Nanobody mutations against a Saccharolobus solfataricus Cdc45 homolog

The target is the cell division control protein 45 homolog from Saccharolobus solfataricus.

Target sequence: MVKRNSKEIVMEVFLGEPNNQEIREVVRNVYSKDNLCLSAYYSIEPILFSFIISKNTKNSFTLSFIPEECETQIRLDANGKWIIDNKKKYFLGQNSFCSYLPITAEDVLPIVSCIITSTILDRRSLSEWELETIREMEKFDMTIEKNLKIPAYKTLPAFLSLMFSLDPYIPGISGNRENAISLIREVNASEISKLEDLNESQLNTLLFRIISTIVKENPKFTRDDIITDRFFYLDYDILELAFSLIYSFDTIGSNEILQFVLSSSYAEALISRFRQTLSKGFSINSIENKQSYYIVETSNLTSPLLAQIILLQLQKIRRDKMIVIRDNDRLFTSRFFIPSVKKEGLIKIDDRVKNLIGI

Starting nanobody, numbered sequentially along the chain: EVQLVESGGGLVKPGGSLRLSCAASGFTFSSYAMYWFRQAPGKEREFVSAIYSGGSTTYADSVKGRFTISRDNAKNSLYLQMNSLRAEDTAVYYCVTSTREGDKSTSYWGQGTLVTVSS

In silico complex, binder last:
């Protein structure tokens, strides 16, 4: 998000550019510590970063979500991301913490997944440093190409790829099987055609329709938002995997992230669960703007964090209040939005929780 | 205090079998996933196998079909049955868990037990 007032711009310039080599050295030192204690905020990126480090820490490793409990800390503030170690602060700008990890064959998939989830949650493009980091993974057979920002465009029928697209969210198409099929028929393609099988005329017609639809809700949307760098590793589409991680993290909890970091083949379970959920269809039906939270009425979209990602794109909310999902007569959010509740995954909004968070 | 103590390592010929054990204490064993990792000389620690609190298991591709992880919650013990051993399986094997209390998740590693596969 581009900052709009001169005070915010001045603060960013005052902090300067990240010293990427110094930060890499700090991370290597943290990586080799004996009995490491790490304080982090409750989000996918710091959790992935922490769990990847834990595989190399001697003796024991503690991850704490209590601020400042440990001498090694990873933090986020209005200016960006920070590592604090032995009372010295290191500014990362907007770069993912994971872009500074040592790259080994065992960790390629968790690291690239961490970087891509960071860009999704932060609503930003990759930095040059992050892209250079991912390019180092080409020696481990990472594939990088410029193409459609649509999940699984090489492997799924096109209507499923469109139906499963959450970033970009395509109004009337995302989560809507019948409308996704109708769009593919409109461009004179078979229902079983893959997006990569479309000829130039079919693709241009499809892109025009998608962009025209999105621009009605987000006038700033351009071709550059749907033609981006795409990353593939061990036949995984990293964009699809990143959303699968976000879904399972938000709805189930951080143990899903730990399982993925410790065994990269767990990616198959994450992707399968995500596809099964999305294949049922979903919709966002209404939004109520309350003083301290948004109530979002949905059908089959249970992740408050995914709802936030969608609604920010549509400019229907700001990143200033938590998301509460209404599903029939049940109200719930997730630990991402109320980390003080200390329960993983989805959290029902009952009288006890209302009192704890002041609503 | 969490303690993990591995045993059962030793010298074995290629094609042979070995059973590793891990005695656990200091936490509610049945509530947490348990892991085997290994580290060969000069190499990074690598995942071998996991068994989750519900009993489901996962394996590294390099050991699938040859290694079997199991647990005995009554004895607070984790096991790794290693069959059809290869020279590439030579490593220090570690028992690992990650426990959680409120806002803290702590990973614990045992001291390790050496497995040598050599003719």
């Amino acid at each position: 998000m581009v900052k709009r007032n001169s005070k915010e711009i001045v603060m960013e310039v005052f902090l300067g550019e990240p010293n990427n080599q110094e930060i890499r050295e700090v991370v290597r030192n943290v990586y080799s510590k004996d009995n490491l204690c790490l304080s982090a905020y409750y989000s996918i990126e710091p959790i992935l970063f922490s769990f990847i480090i834990s595989k190399n820490t001697k003796n024991s490793f503690t991850l704490s979500f209590i601020p400042e409990e440990c001498e090694t800390q990873i933090r986020l503030d209005a200016n960006g991301k920070w590592i604090i170690d032995n009372k010295k602060k290191y500014f990362l700008g907007q770069n993912s913490f994971c872009s500074y990890l040592p790259i080994t064959a065992e960790d390629v998939l968790p690291i690239v997944s961490c970087i891509i989830t960071s860009t999704i949650l932060d609503r930003r493009s990759l930095s040059e440093w992050e892209l250079e980091t991912i390019r180092e993974m080409e020696k481990f057979d990472m594939t990088i190409e410029k193409n459609l920002k649509i999940p699984a465009y090489k492997t799924l029928p096109a209507f499923l790829s469109l139906m499963f697209s959450l970033d970009p969210y395509i109004p009337g198409i995302s989560g809507n099987r019948e409308n996704a099929i109708s769009l593919i028929r409109e461009v004179n393609a078979s229902e079983i055609s893959k997006l990569e099988d479309l000829n130039e005329s079919q693709l241009n017609t499809l892109l025009f329709r998608i962009i025209s639809t999105i621009v009605k809700e987000n006038p700033k949307f351009t071709r550059d938002d749907i033609i981006t760098d795409r990353f593939f590793y061990l036949d995984y589409d990293i964009l699809e995997l990143a959303f699968s991680l976000i879904y399972s993290f938000d709805t189930i909890g951080s143990n899903e992230i730990l399982q993925f970091v410790l065994s990269s083949s767990y990616a198959e379970a994450l992707i399968s669960r995500f596809r099964q959920t999305l294949s049922k269809g979903f919709s966002i039906n209404s939004i109520e703007n309350k003083q301290s939270y948004y109530i979002v009425e949905t059908s089959n979209l249970t992740s408050p964090l995914l709802a936030q990602i969608i609604l920010l794109q549509l400019q229907k909310i700001r990143r200033d209040k938590m998301i509460v999902i209404r599903d029939n007569d049940r109200l719930f959010t997730s630990r991402f939005f109320i980390p003080s509740v200390k329960k993983e995954g989805l959290i029902k909004i009952d009288d006890r929780v209302k009192n704890l968070i002041g609503i | 205090e969490v303690q993990l103590v591995e045993s059962g390592g030793g010298l074995v010929k290629p094609g042979g079998s070995l059973r590793l054990s891990c005695a656990a204490s200091g936490f509610t064993f049945s509530s947490y996933a348990m892991y085997w990792f290994r580290q060969a000389p000069g190499k990074e620690r690598e995942f071998v196998s996991a068994i989750y609190s519900g009993g489901s298991t996962t394996y590294a591709d390099s050991v699938k079909g040859r290694f079997t992880i199991s647990r005995d919650n009554a004895k607070n013990s984790l096991y790794l049955q290693m069959n059809s051993l290869r020279a590439e399986d030579t490593a220090v094997y570690y028992c690992v868990t990650s426990t959680r209390e409120g806002d803290k998740s702590t990973s614990y590693w045992g001291q390790g037990t050496l497995v040598t596969v050599s003719s």

All structures and binding effects here are computed, and only experiments could confirm them.

What does p.Tyr52Asn/p.Asp103Phe do to the starting nanobody? The mutations lie in CDR2 and CDR3, and the old residues have no assignable contacts because the starting design cannot be reliably placed on the target. The variant is probably a poorer predicted binder. Its placement is also uncertain, so contacts offer no explanation. The starting design remains the template, the best design so far, on which the next step builds.

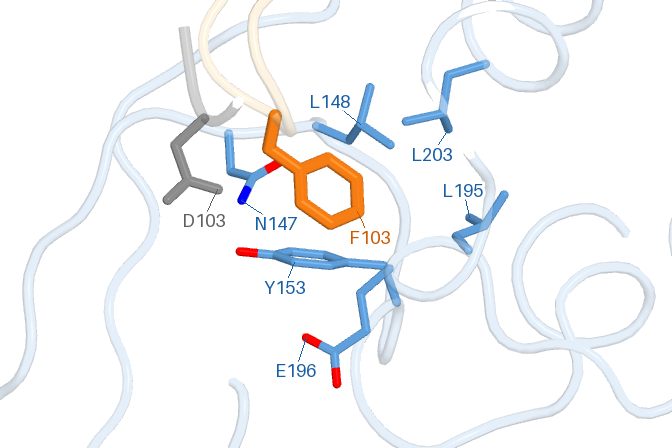
The p.Asp103Phe site near target Asn147, Tyr153 and Glu196, with the old binder overlaid on the new pose, the old side chain gray, the new one orange and target residues blue. The close-ups each come from a single predicted structure, whose polar contacts are dashed; the text counts only contacts that most of the models share.

How does p.Thr58His/p.Lys104Leu compare? Neither Thr58 in CDR2 nor Lys104 in CDR3 has a dependable partner in the template. By the model, this variant is probably less likely to bind. It has no settled position from which to infer a reason, and the template stays.

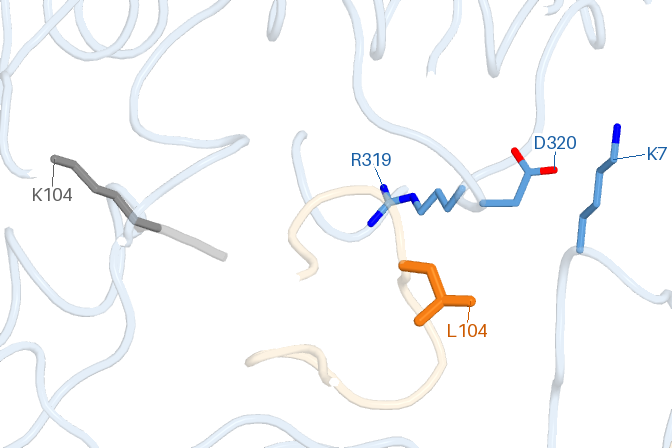
The p.Lys104Leu site near target Lys7, Arg319 and Asp320, with the old binder overlaid on the new pose.

What happens with p.Ser98Tyr/p.Ser105Phe/p.Ser107Ile? Three CDR3 serines without defined contacts give way to larger, more hydrophobic residues. The design is predicted to bind far more tightly and becomes the template.

It now has a well-defined pose. Binder Tyr98 rests on target Leu258, Phe105 sits among target Phe51, Phe65, Ser254, Asn255 and Leu258, and Ile107 meets target Phe51 and Phe61. The backbones of binder residues 105 and 107 hydrogen-bond to those of target Leu63 and Phe61, respectively. Covering this nonpolar patch plausibly holds CDR3 alongside the target strand, though no single mutation can take the credit.

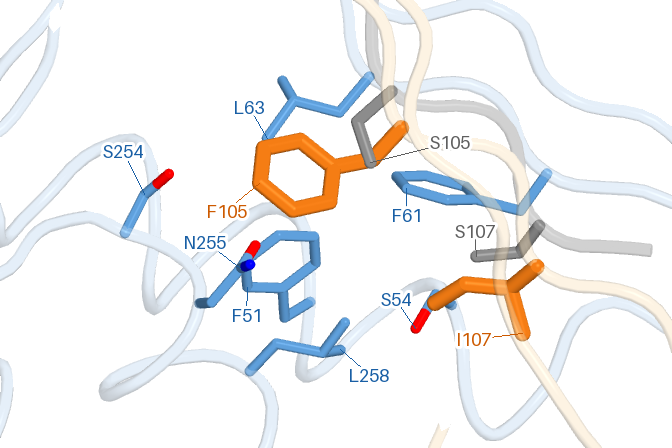
Mutations p.Ser105Phe/p.Ser107Ile beside target Phe51, Phe61, Leu63 and Leu258.

What follows from p.Thr58Ser/p.Asp103Trp/p.Phe105Gln? In the template, Thr58 hydrogen-bonds to target Ser263, and Phe105 covers the nonpolar patch. Binder Asp103 touches target Phe65 and Lys342 and forms a salt bridge with Arg335. The result is expected to be a much weaker binder, so it is dropped.

Binder Ser58 only grazes the target. Trp103 keeps a backbone bond to target Phe65 and lies against Ile66 and residues 340 to 342, but cannot form the salt bridge. Gln105 hydrogen-bonds to target Ser254 without replacing the ring's packing. Losing both a charge pair and hydrophobic cover is a likely cause.

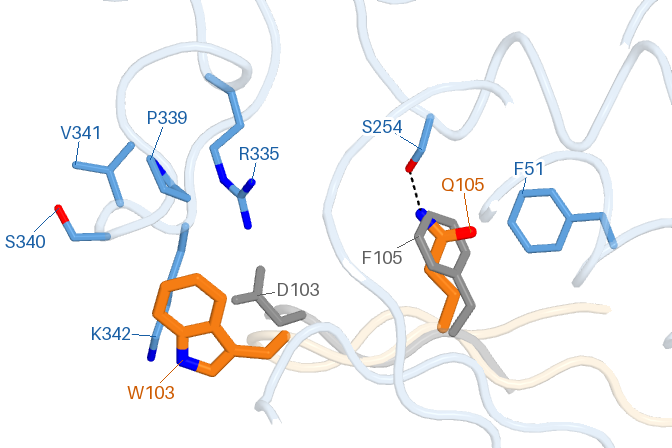
Mutations p.Asp103Trp/p.Phe105Gln with target Phe51, Ser254, Arg335 and Lys342.

How does p.Ser56Tyr/p.Phe105Ile fare? Ser56 in CDR2 has no lasting target contact, whereas Phe105 spans the patch from target Phe51 to Leu258. The pair is predicted to be deleterious and is not kept. Tyr56 finds no partner either, while Ile105 retains the backbone bond but packs only against target Phe51 and Leu63. Reduced cover may contribute, as may the loss of binder Thr58's hydrogen bond to target Ser263.

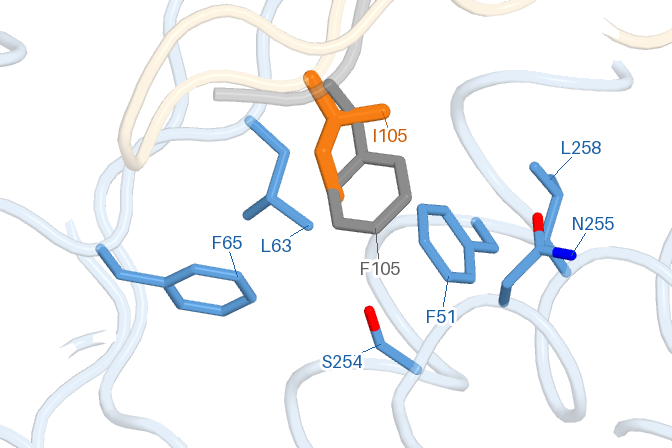
Mutation p.Phe105Ile among target Phe51, Leu63, Phe65 and Leu258.

And p.Glu101Tyr/p.Phe105Ile? Glu101 in CDR3 makes no consistent contact, and Phe105 again starts out on the nonpolar patch. This design is probably a poorer predicted binder, leaving the template unchanged. Tyr101 does not engage the target, and Ile105 again rests on target Phe51 and Leu63. The shared mutation suggests that isoleucine fills the site less well in this template, although it is not tested alone.

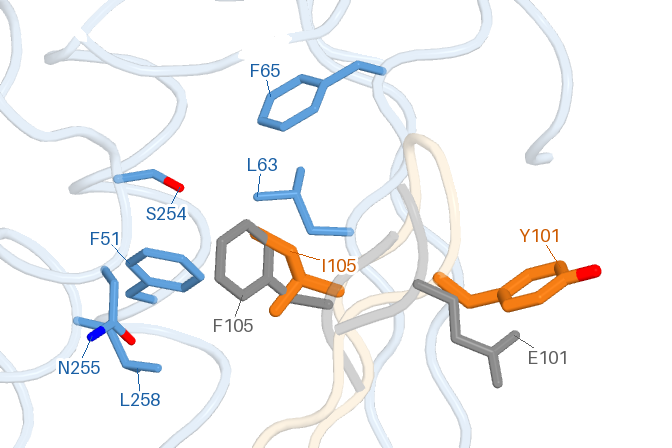
Mutations p.Glu101Tyr/p.Phe105Ile, shown with target Phe51, Leu63 and Leu258.

What is the effect of p.Tyr52Leu/p.Asp103Trp/p.Lys104Leu/p.Phe105Asn? Binder Tyr52 leans on target Gln259, Asp103 and Lys104 form salt bridges with target Arg335 and Glu69, respectively, and Phe105 supplies hydrophobic packing. The model makes this variant far less likely to bind, and it is discarded. It can no longer be placed reliably. Removing both charges while making position 105 polar may leave CDR3 too little to hold on with.

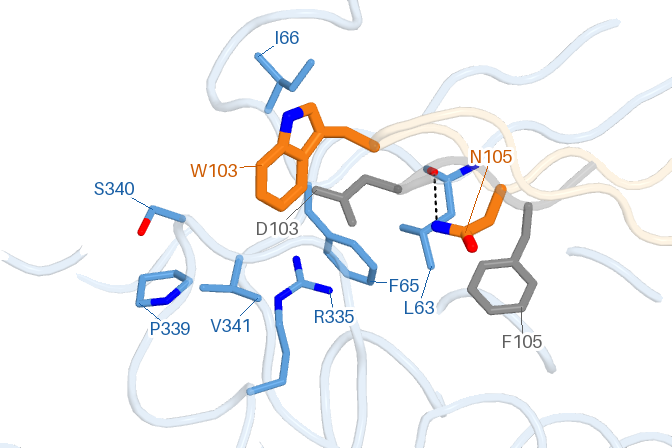
Mutations p.Asp103Trp/p.Phe105Asn with target Leu63, Phe65, Ile66 and Arg335.

Where does p.Met34Ala/p.Thr58Tyr/p.Tyr98Trp/p.Phe105Ile lead? Met34 in CDR1 has no stable target contact, Thr58 bonds to target Ser263, and Tyr98 and Phe105 both touch target Leu258 in the nonpolar patch. The combination is a better predicted binder, and all four mutations enter the template.

Ala34 stays out of the interface, Tyr58 packs against target Tyr266, and Trp98 reaches target Asn255 as well as Leu258. Ile105 touches target Phe51, while binder Ile107 shifts its packing from target Phe61 to Leu258. The new aromatic contact and this repacking may offset the smaller residue at 105, but their effects cannot be separated.

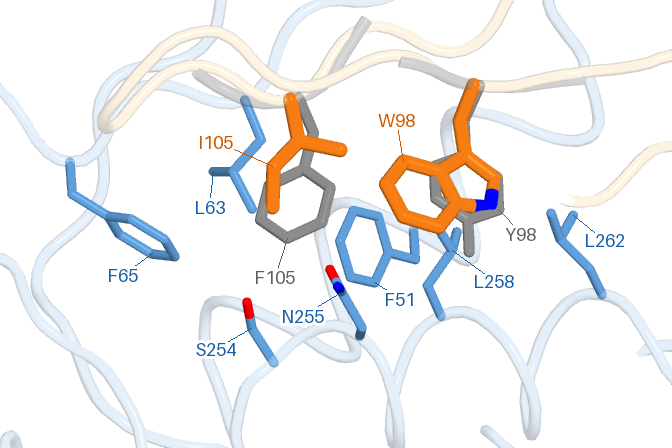
Mutations p.Tyr98Trp/p.Phe105Ile near target Phe51, Asn255, Leu258 and Leu262.

What comes of p.Tyr58Phe/p.Tyr108Ser? These binder tyrosines lie against target Tyr266 and Ser60, respectively. The variant is predicted, with some doubt, to bind more weakly, so both tyrosines stay. Phe58 still meets target Tyr266 and adds Ser265 and Ala269, but Ser108 merely brushes target Asn59. Binder Trp109 also loses its hydrogen bond to the backbone of target Ser54, hinting that the cost lies at the end of CDR3.

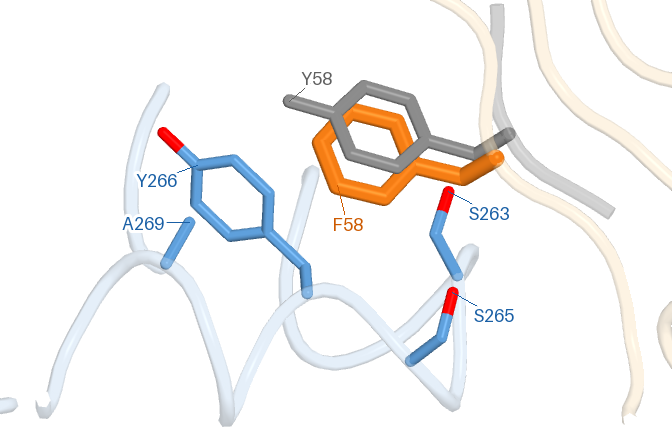
Mutation p.Tyr58Phe beside target Ser265, Tyr266 and Ala269.

How does the template respond to p.Trp98Tyr/p.Thr106Tyr? Trp98 covers target Asn255 and Leu258, and Thr106 hydrogen-bonds to Thr62 on the target strand. The step is predicted to be strongly deleterious and is not carried forward.

Tyr98 bonds to target Ser54 and touches Leu258 and Leu262. Tyr106 presses on target Thr62 without the hydrogen bond, and binder Ile107 loses contact with target Phe51. A bulky ring replacing the small, strand-favoring threonine may disturb how this segment sits.

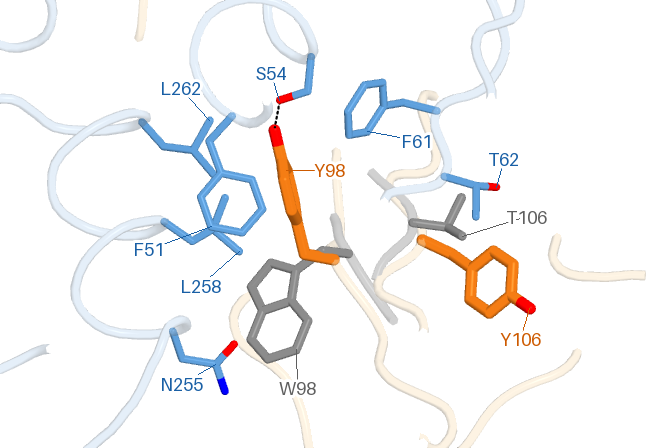
Mutations p.Trp98Tyr/p.Thr106Tyr with target Ser54, Thr62, Leu258 and Leu262.

What about p.Trp98Tyr/p.Lys104Arg? Trp98 again starts on target Asn255 and Leu258, while Lys104 touches target Thr62 and Ser64 and pairs with Glu69. This design is expected to be a slightly stronger binder and takes over as the template.

Tyr98 keeps the contact with target Leu258. Arg104 preserves the salt bridge and lies against target Ile66, which might account for the small gain. Since p.Trp98Tyr is tolerated here, p.Thr106Tyr is the likelier cause of the previous step's loss.

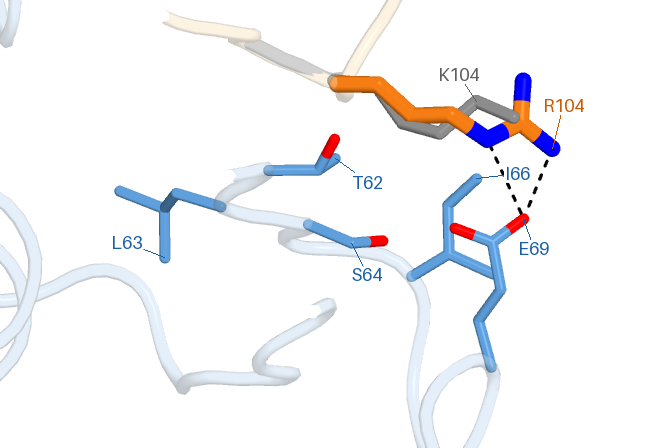
Mutation p.Lys104Arg near target Thr62, Ser64, Ile66 and Glu69.

What does p.Tyr52Trp/p.Arg104Lys bring? Tyr52 sits against target Gln259 and Tyr266, and Arg104 against target Ile66 and Glu69. The variant is about as likely to bind, by the model, and the template is retained. Trp52 adds a hydrogen bond to target Gln259 and contact with Ser263, and Lys104 maintains the salt bridge. Binder Tyr58, however, loses target Tyr266, so gains and losses may cancel.

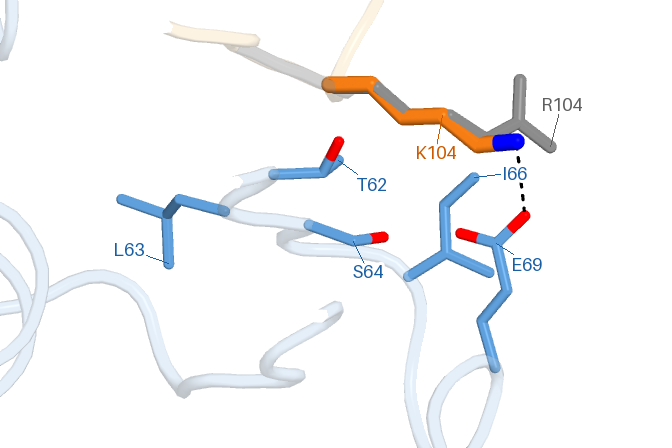
Mutation p.Arg104Lys near target Thr62, Ile66 and Glu69.

What does p.Tyr98Trp do alone? The template's Tyr98 rests on target Leu258. The mutation is predicted to be roughly neutral, and tyrosine stays. Trp98 keeps that contact and adds target Asn255, suggesting that either ring covers the leucine adequately and that extra size buys little.

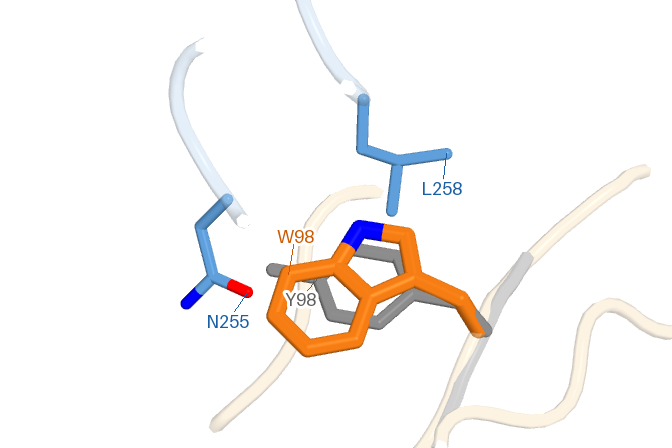
Mutation p.Tyr98Trp beside target Asn255 and Leu258.

How does p.Tyr52Phe/p.Ser53Arg turn out? In CDR2, Tyr52 contacts target Gln259 and Tyr266, while Ser53 has no regular partner. The variant is predicted to bind about as tightly as the template and does not replace it. Phe52 keeps both contacts and Arg53 gains none, so the hydroxyl at 52 appears dispensable.

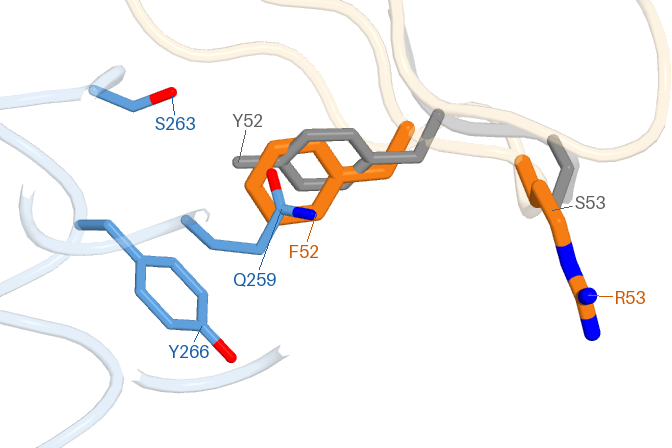
Mutations p.Tyr52Phe/p.Ser53Arg with target Gln259, Ser263 and Tyr266.

Which design is best overall? It carries p.Met34Ala/p.Thr58Tyr/p.Ser98Tyr/p.Lys104Arg/p.Ser105Ile/p.Ser107Ile, has a confidently modelled interface, and is a far better predicted binder than the starting nanobody.

Final sequence: EVQLVESGGGLVKPGGSLRLSCAASGFTFSSYAAYWFRQAPGKEREFVSAIYSGGSTYYADSVKGRFTISRDNAKNSLYLQMNSLRAEDTAVYYCVTYTREGDRITIYWGQGTLVTVSS

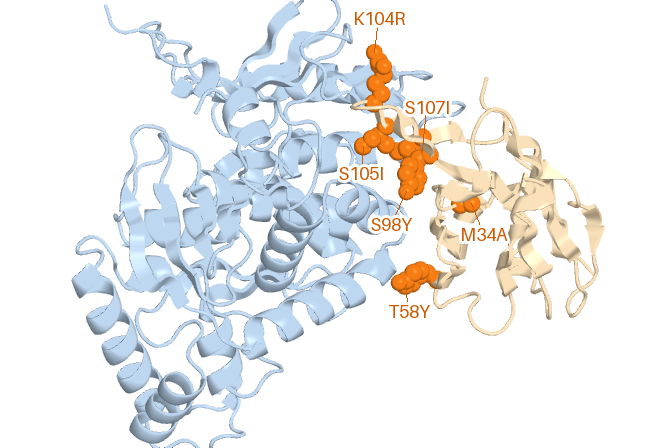
The whole final complex, with the target pale blue, the binder pale orange and side chains that differ from the start as orange spheres.

What does this target want from a binder? The predictions favor a CDR3 that runs along the target strand, with binder residues 103, 105, 107 and the adjoining framework Trp109 making backbone bonds to target Phe65, Leu63, Phe61 and Asn59. They favor hydrophobic cover over target Phe51 and Leu258, supplied by tyrosine or tryptophan at 98, isoleucine at 107, and phenylalanine or, with suitable accompanying mutations, isoleucine at 105.

Around that core, the favored designs keep Asp103 opposite target Arg335, arginine or lysine at 104 opposite target Glu69, and Thr106 bonded to target Thr62. Aromatic residues at 52 and 58 meet the target's Gln259 and Tyr266, and Tyr108 meets target Ser60. The changes to avoid, each seen only in combination, are a polar residue at 105, a bulky ring at 106, loss of the charges at 103 and 104, and probably a small residue at 108.